Scientist: The target is a YCII-related domain-containing protein from Cellulomonas.

Target sequence: MEHVMFVIDHDEAQAEPTGELLAQHVAWLESVEGVRVFGARLRLPSDATVVRRRGDEVLVTAGPFAETTEWIGGFDVLEVPTSDDAIVIAARHPGAADGCVEVRAAWPFEA

Starting nanobody, numbered sequentially: EVQLVESGGGVVQPGGSLRLSCVASRISFRGNAYAWYRQTPGNQRDWLATITQRGRTEYADSVKGRFTVSRDNAKNTVYLQMNSLRPEDTALYYCRDYNFDYWGQGTLVTVSS

Backbone model:
């Protein structure tokens, strides 16, 4: 089953890990290589673009869709048997130690 | 249960070398990443080096070029080769298992004339 991990940042320093934190991220990535489908580190909310369509018009605005004190700093897609498996994996992510990781199961459309 | 035992500490003159060892037992050594830290009295433990499951290494700037971390999966052992030692390298040196966040008891290195 696919689960998405959202690594939630509250400090811009979390976005550019160096030294020990970088080493912890690399170690985590190696530990999940068999179950991690893909993922990415994302740019800050100040770099976001919001796109809306209203009737025939496409509206494009700068910034995040909502102003928040926490934001999605990155994500990983996991292929694991259960949600408990995803929670164990998320708990070991460096971002869980000083912030939070939000796990959501994928909800596929019915064919 | 993880057990980590550091060894190889001792007294050495400035400019000398030592090799520290950390033997891990009772878990899959190959599936784990390990790091070396050191601590002086009254201070926090300082990160020095990490070696990942696949052998990638990262170093603190203070030891880069002088210290080398390595692993021998057949012996369940992580090494820290310390060269060009200085008096400021005097500390209690710890091995850490990232998967279980377990620490060894430390091995003392003294660099003095």
């Amino acid at each position: 089953m696919e689960h998405v991990m959202f690594v939630i940042d509250h400090d811009e320093a979390q976005a550019e890990p160096t030294g020990e934190l970088l080493a912890q991220h690399v170690a985590w990535l190696e530990s999940v290589e068999g179950v991690r489908v893909f993922g990415a580190r994302l740019r800050l909310p100040s770099d976001a673009t919001v796109v809306r369509r209203r009737g025939d018009e496409v509206l494009v605005t700068a910034g995040p869709f909502a102003e928040t004190t926490e934001w999605i700093g990155g994500f990983d897609v996991l292929e694991v048997p259960t949600s408990d498996d995803a929670i164990v994996i998320a708990a070991r992510h460096p971002g869980a130690a000083d912030g939070c990781v939000e796990v959501r199961a994928a909800w596929p459309f019915e064919a | 249960e993880v057990q980590l035992v550091e060894s190889g500490g001792g007294v050495v003159q400035p400019g000398g070398s030592l090799r520290l060892s950390c033997v891990a037992s009772r878990i899959s050594f190959r599936g784990n990443a390990y790091a070396w830290y050191r601590q002086t009295p009254g201070n926090q433990r300082d990160w020095l080096a990490t070696i990942t499951q696949r052998g990638r290494t990262e170093y603190a700037d203070s030891v880069k070029g002088r210290f080398t971390v390595s692993r021998d999966n057949a012996k369940n052992t992580v090494y820290l080769q310390m060269n060009s030692l200085r008096p400021e390298d005097t500390a209690l040196y710890y091995c850490r298992d990232y998967n279980f966040d377990y620490w060894g008891q430390g091995t003392l290195v003294t660099v003095s004339s």

Colleague: All the structures and binding effects here are computed predictions, and none is a laboratory measurement.

Scientist: What does R56->K/E58->P do in the nanobody's CDR2?

Colleague: It is predicted to be harmless, with no real gain, so the starting design stays. Lysine keeps the salt bridge to target E30 but loses arginine's contact with V26. Proline rests against target A23 as glutamate did, suggesting that position 58 needs no negative charge.

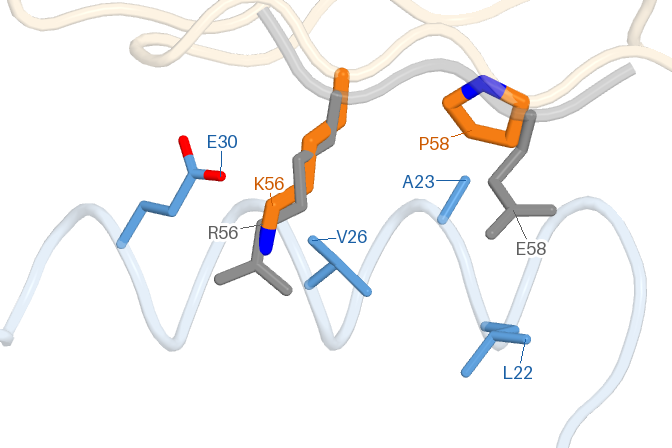
R56->K/E58->P near target L22, A23, V26 and E30, with old side chains gray, new ones orange and target residues blue. Dashes in these pictures mark polar contacts in a single prediction; some don't hold up in repeat predictions, and the text doesn't count them.

Scientist: And T50->L, also in CDR2?

Colleague: The prediction is that it is very harmful. Threonine sits against A23 on a target helix, and with leucine no reliable binding pose emerges. The larger side chain may not fit there.

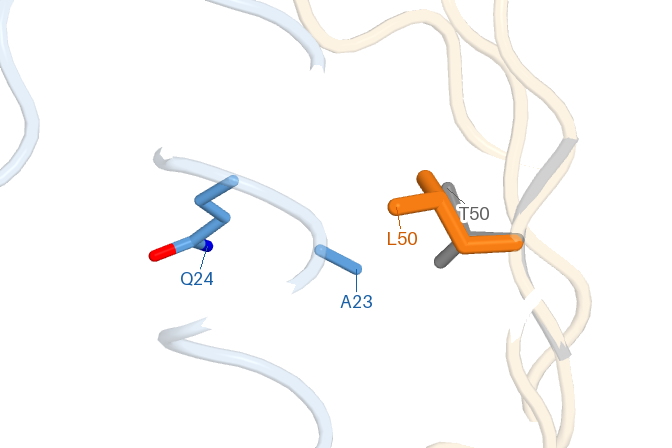
T50->L overlaid on the earlier design's pose, beside target A23 and Q24.

Scientist: What about T50->A/Y98->E?

Colleague: That is also predicted to be very harmful, leaving no dependable pose. Alanine trims the side chain touching target A23, while glutamate replaces a CDR3 ring lying against target Q24. Lost packing or added charge near an acidic helix could be responsible.

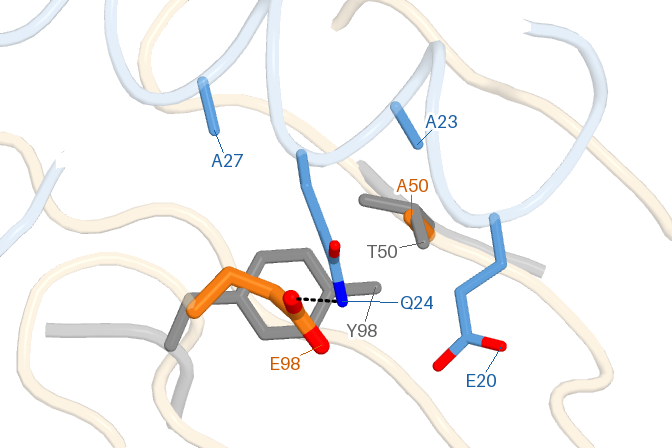
T50->A/Y98->E with target E20, A23, Q24 and A27.

Scientist: How does T50->Y/R54->I fare?

Colleague: It is predicted to be severely harmful, and the complex becomes uncertain. Tyrosine may crowd target A23, and isoleucine cannot reproduce the salt bridge from R54, in CDR2, to target E33. The two effects can't be separated.

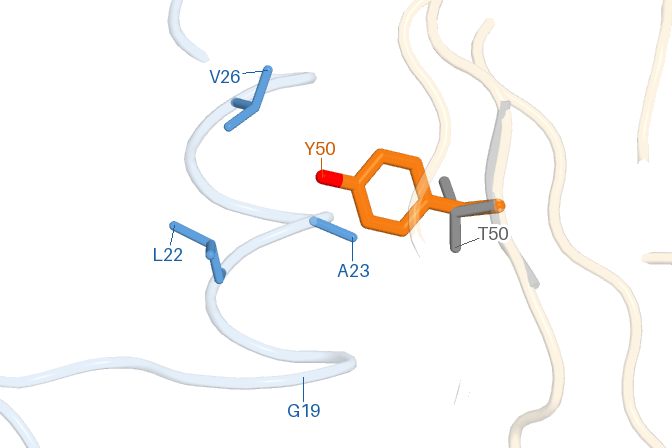
T50->Y overlaid on the earlier design's pose, with target G19, L22, A23 and V26.

Scientist: And R54->Q/Y98->L?

Colleague: Again the predicted effect is very harmful, with no convincing pose. Glutamine lacks the charge that pairs with target E33, and leucine removes the aromatic ring beside target Q24. Either loss might matter.

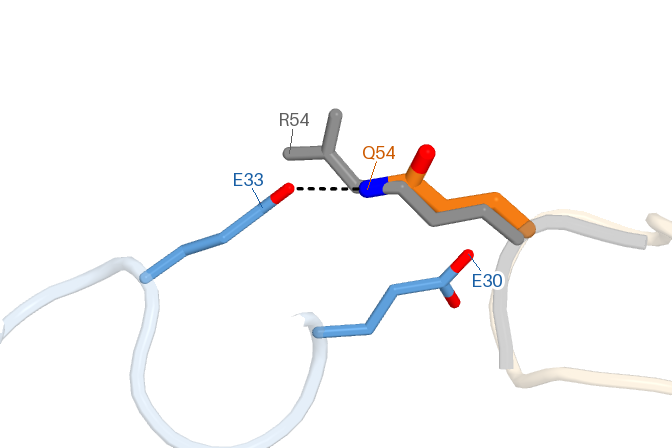
R54->Q beside target E30 and E33.

Scientist: What happens with T52->L alone?

Colleague: This CDR2 mutation is predicted to be highly harmful. Threonine nestles against target V26, A27 and E30 and hydrogen-bonds to E30. Leucine is bulkier and has no hydroxyl, which may be why the nanobody finds no reliable placement.

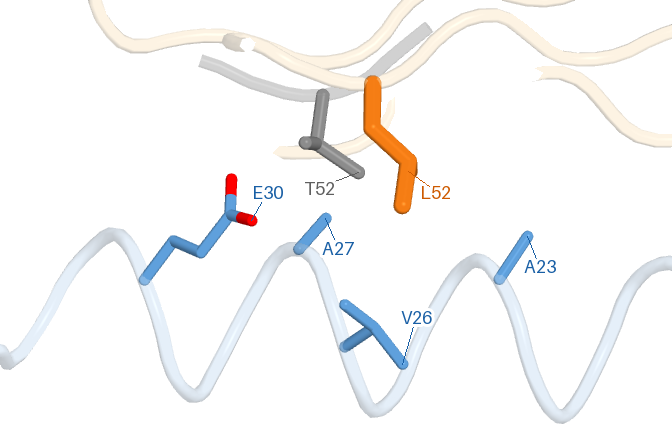
T52->L among target A23, V26, A27 and E30.

Scientist: What about E58->Y?

Colleague: It is predicted to be very helpful, and this becomes the best design so far. Glutamate touched only A23 on the target, whereas tyrosine spreads across L22, A23 and V26. Covering that nonpolar patch with a ring probably outweighs the contact that binder T52 loses with V26.

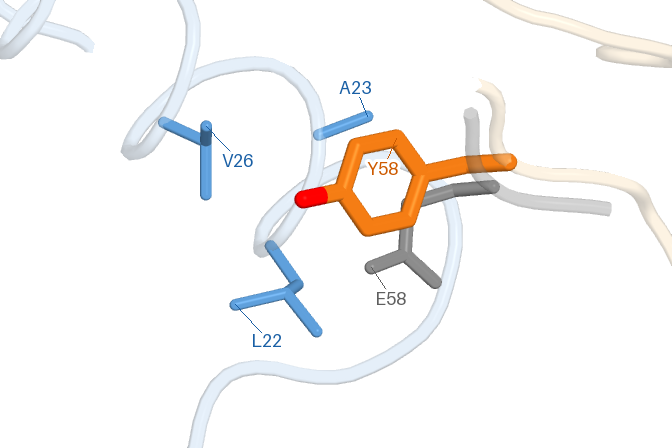
E58->Y against target L22, A23 and V26.

Scientist: Building on that, T50->V/Y58->Q?

Colleague: The pair is predicted to be very harmful, and no trustworthy pose remains. Glutamine gives up the ring covering target L22, A23 and V26. Valine keeps threonine's shape beside A23 but drops its hydroxyl, so either could contribute.

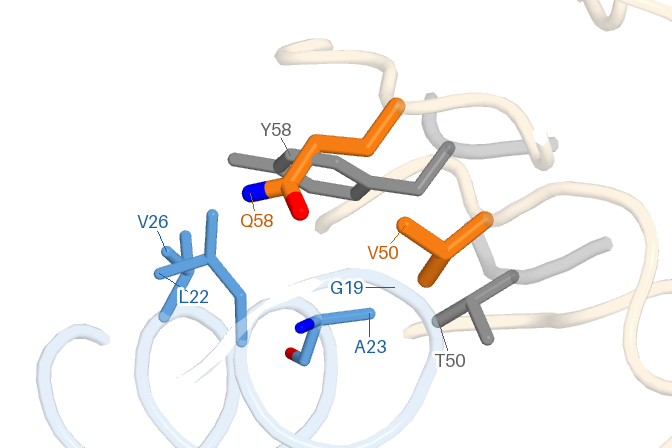
T50->V/Y58->Q with target G19, L22, A23 and V26.

Scientist: And Y98->F/N99->T in CDR3?

Colleague: That is predicted to be harmless but no better, so it isn't kept. Tyrosine touched target Q24 and A27, and phenylalanine retains only Q24. Asparagine grazed target S31 and R92, whereas residue 99 now makes a backbone hydrogen bond to R92. The gain and loss may cancel, or both may be minor.

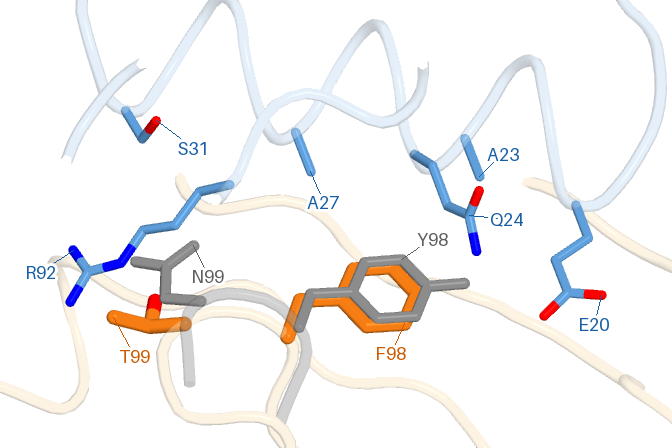
Y98->F/N99->T with target E20, A23, Q24, A27, S31 and R92.

Scientist: How about T50->H/N99->F?

Colleague: This design is predicted to be harmful. Histidine still touches target A23, and phenylalanine reaches target A27, W28, S31 and R92, well beyond asparagine's light contact. Those contacts don't explain the decline, though they show that touching more of the target need not help.

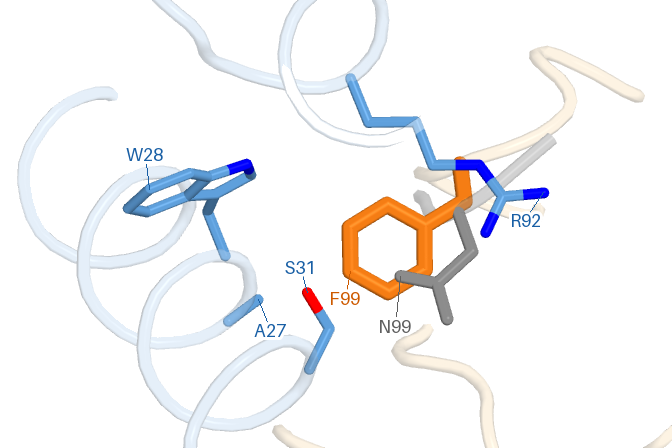
N99->F beside target A27, W28, S31 and R92.

Scientist: What does T52->N/Q53->S do?

Colleague: It is predicted to be very harmful, with the pose no longer well defined. Both original CDR2 residues touch target E30 and hydrogen-bond to it, Q53 through its backbone. The replacements are polar too, so shape may matter as much as polarity here.

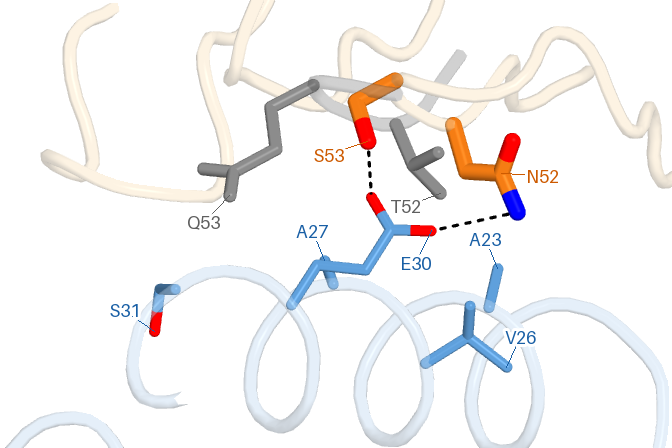
T52->N/Q53->S near target A23, V26, A27, E30 and S31.

Scientist: And N99->T by itself?

Colleague: Alone it is predicted to be harmless, and the best design so far is unchanged. The backbone hydrogen bond to target R92 again replaces asparagine's glancing contacts, but apparently adds little. This also suggests that Y98->F was roughly neutral alongside it.

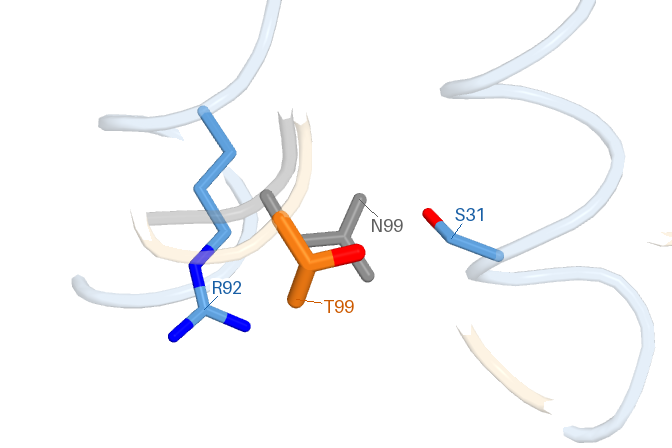
N99->T near target S31 and R92.

Scientist: What about T52->E/R56->Y?

Colleague: The predicted result is strongly harmful, and no credible pose is found. Glutamate puts a negative charge where threonine hydrogen-bonded to target E30, while tyrosine removes the salt bridge to that same residue. Both plausibly suit this acidic spot poorly.

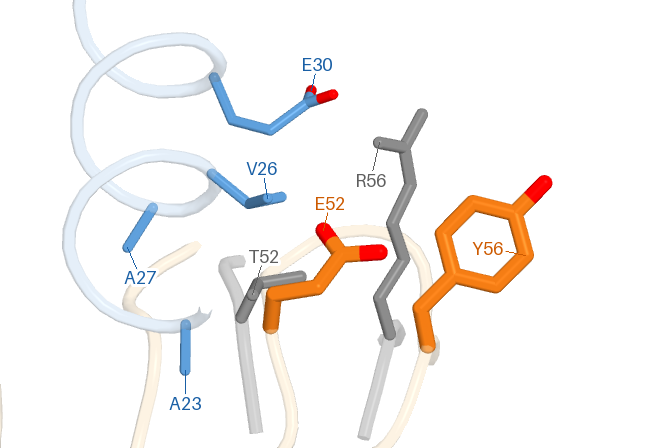
T52->E/R56->Y with target A23, V26, A27 and E30.

Scientist: And R54->I/Y58->W?

Colleague: Together they are predicted to be harmful. Isoleucine preserves the packing and backbone hydrogen bond with target E30, but the salt bridge to E33 goes. Tryptophan covers target A23 and V26 yet misses L22. Either loss could account for it.

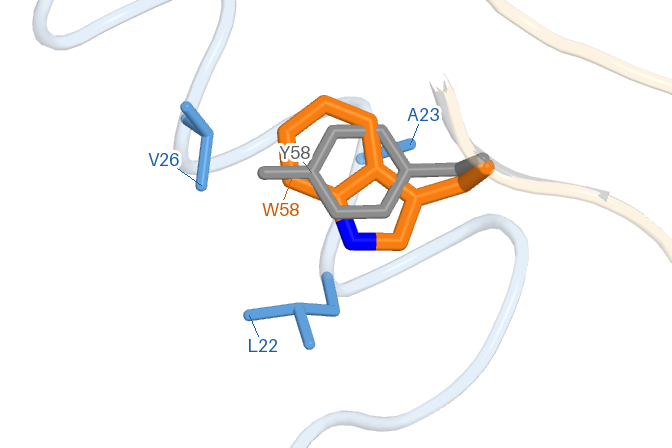
Y58->W beside target L22, A23 and V26.

Scientist: How does Y98->F/N99->V do?

Colleague: It is predicted to be helpful and becomes the best design so far. The ring at 98 shifts from target Q24 and A27 to A27, W28 and R92, and valine's backbone hydrogen-bonds to R92. Binder R96 loses its salt bridge to target E20, and binder T52 trades packing on A27 and E30 for V26. The same pair with threonine at 99 brought no gain, so valine's nonpolar side chain seems to matter, perhaps by resettling the loop.

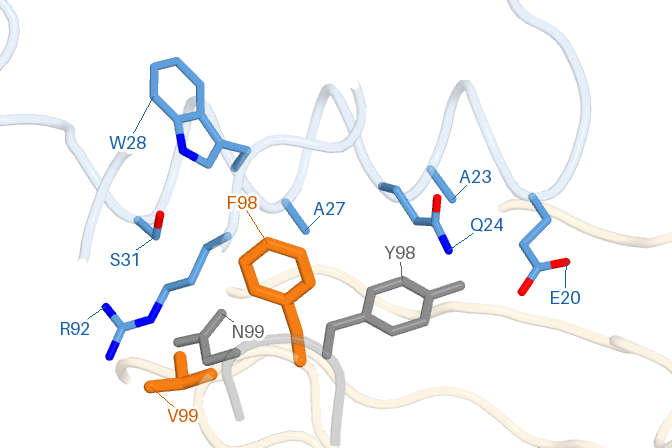
Y98->F/N99->V with target E20, A23, Q24, A27, W28, S31 and R92.

Scientist: From there, Y58->F/V99->I?

Colleague: This pair is also predicted to be helpful, and it takes over as the best design so far. Phenylalanine covers target L22, A23 and V26 as tyrosine did, so the hydroxyl looks dispensable. Isoleucine keeps the backbone bond to target R92 and now packs against it too. Binder R56 exchanges its salt bridge with target E30 for contact with V26. More nonpolar burial may explain the gain, though neither mutation can be credited alone.

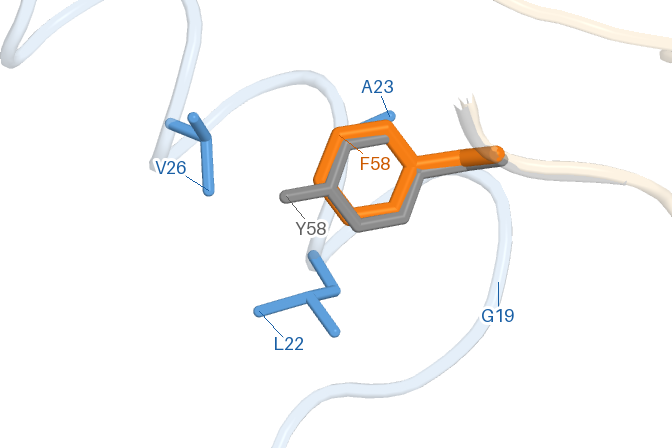
Y58->F with target G19, L22, A23 and V26.

Scientist: What does F58->A do?

Colleague: It is predicted to be very harmful. Alanine only brushes target A23 and leaves L22 and V26, while the binder's Q53 and F98 lose contacts with target A27. Salt bridges to target E20 and E30 return without rescuing the design, which points to the ring at 58 as a main support.

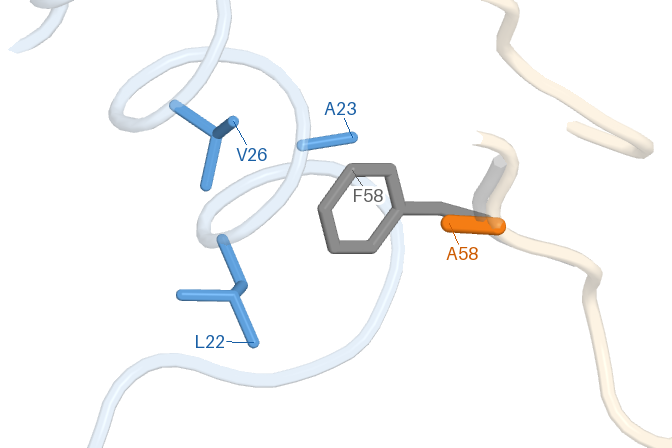
F58->A beside target L22, A23 and V26.

Scientist: And R56->Y/F58->W?

Colleague: That design is predicted to be very harmful as well. Tyrosine gives up arginine's packing on target V26 and scarcely reaches E30. Tryptophan still covers target L22, A23 and V26, but the binder's Q53 and F98 again lose contacts with A27. The larger rings may shift the fit, and either could be the cause.

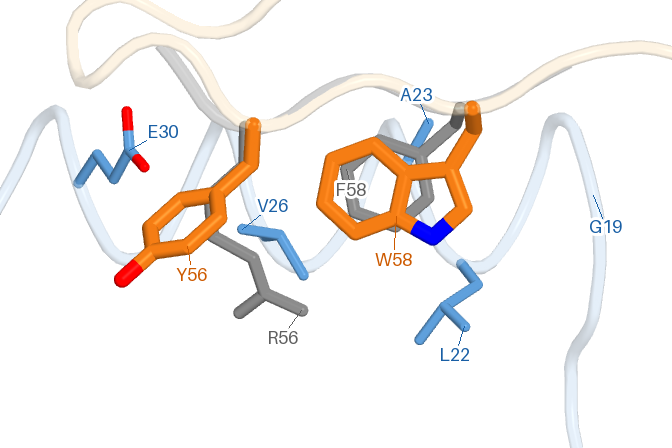
R56->Y/F58->W with target G19, L22, A23, V26 and E30.

Scientist: Which design is best overall?

Colleague: The one carrying E58->F/Y98->F/N99->I. It is predicted to bind far better than the start, with moderate confidence in its modelled interface.

Final sequence: EVQLVESGGGVVQPGGSLRLSCVASRISFRGNAYAWYRQTPGNQRDWLATITQRGRTFYADSVKGRFTVSRDNAKNTVYLQMNSLRPEDTALYYCRDFIFDYWGQGTLVTVSS

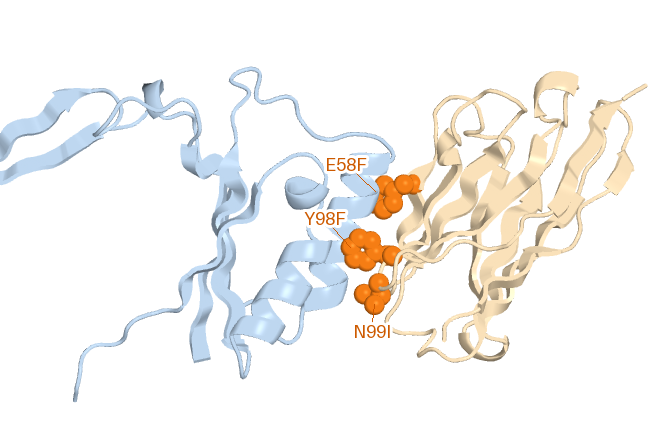
The final complex, with the target pale blue, the binder pale orange and side chains that differ from the start as orange spheres.

Scientist: So what does this target want from a binder?

Colleague: The predictions favor an aromatic ring at binder position 58, phenylalanine or tyrosine, over target L22, A23 and V26. In CDR3 they favor phenylalanine at 98, against target A27, W28 and R92, together with a branched nonpolar residue at 99, isoleucine or valine.

They also favor keeping the binder's small threonines at 50 and 52, Q53 beside target A27 and E30, R54 paired with target E33, and arginine or perhaps lysine at 56. Framework residues Y37 and W47 contact target E20 but are never varied.

The clearest things to avoid are leucine at 50 or 52 and alanine at 58. Tryptophan at 58, tyrosine at 56 and added acidic residues also look unfavorable, though each appears only alongside another mutation.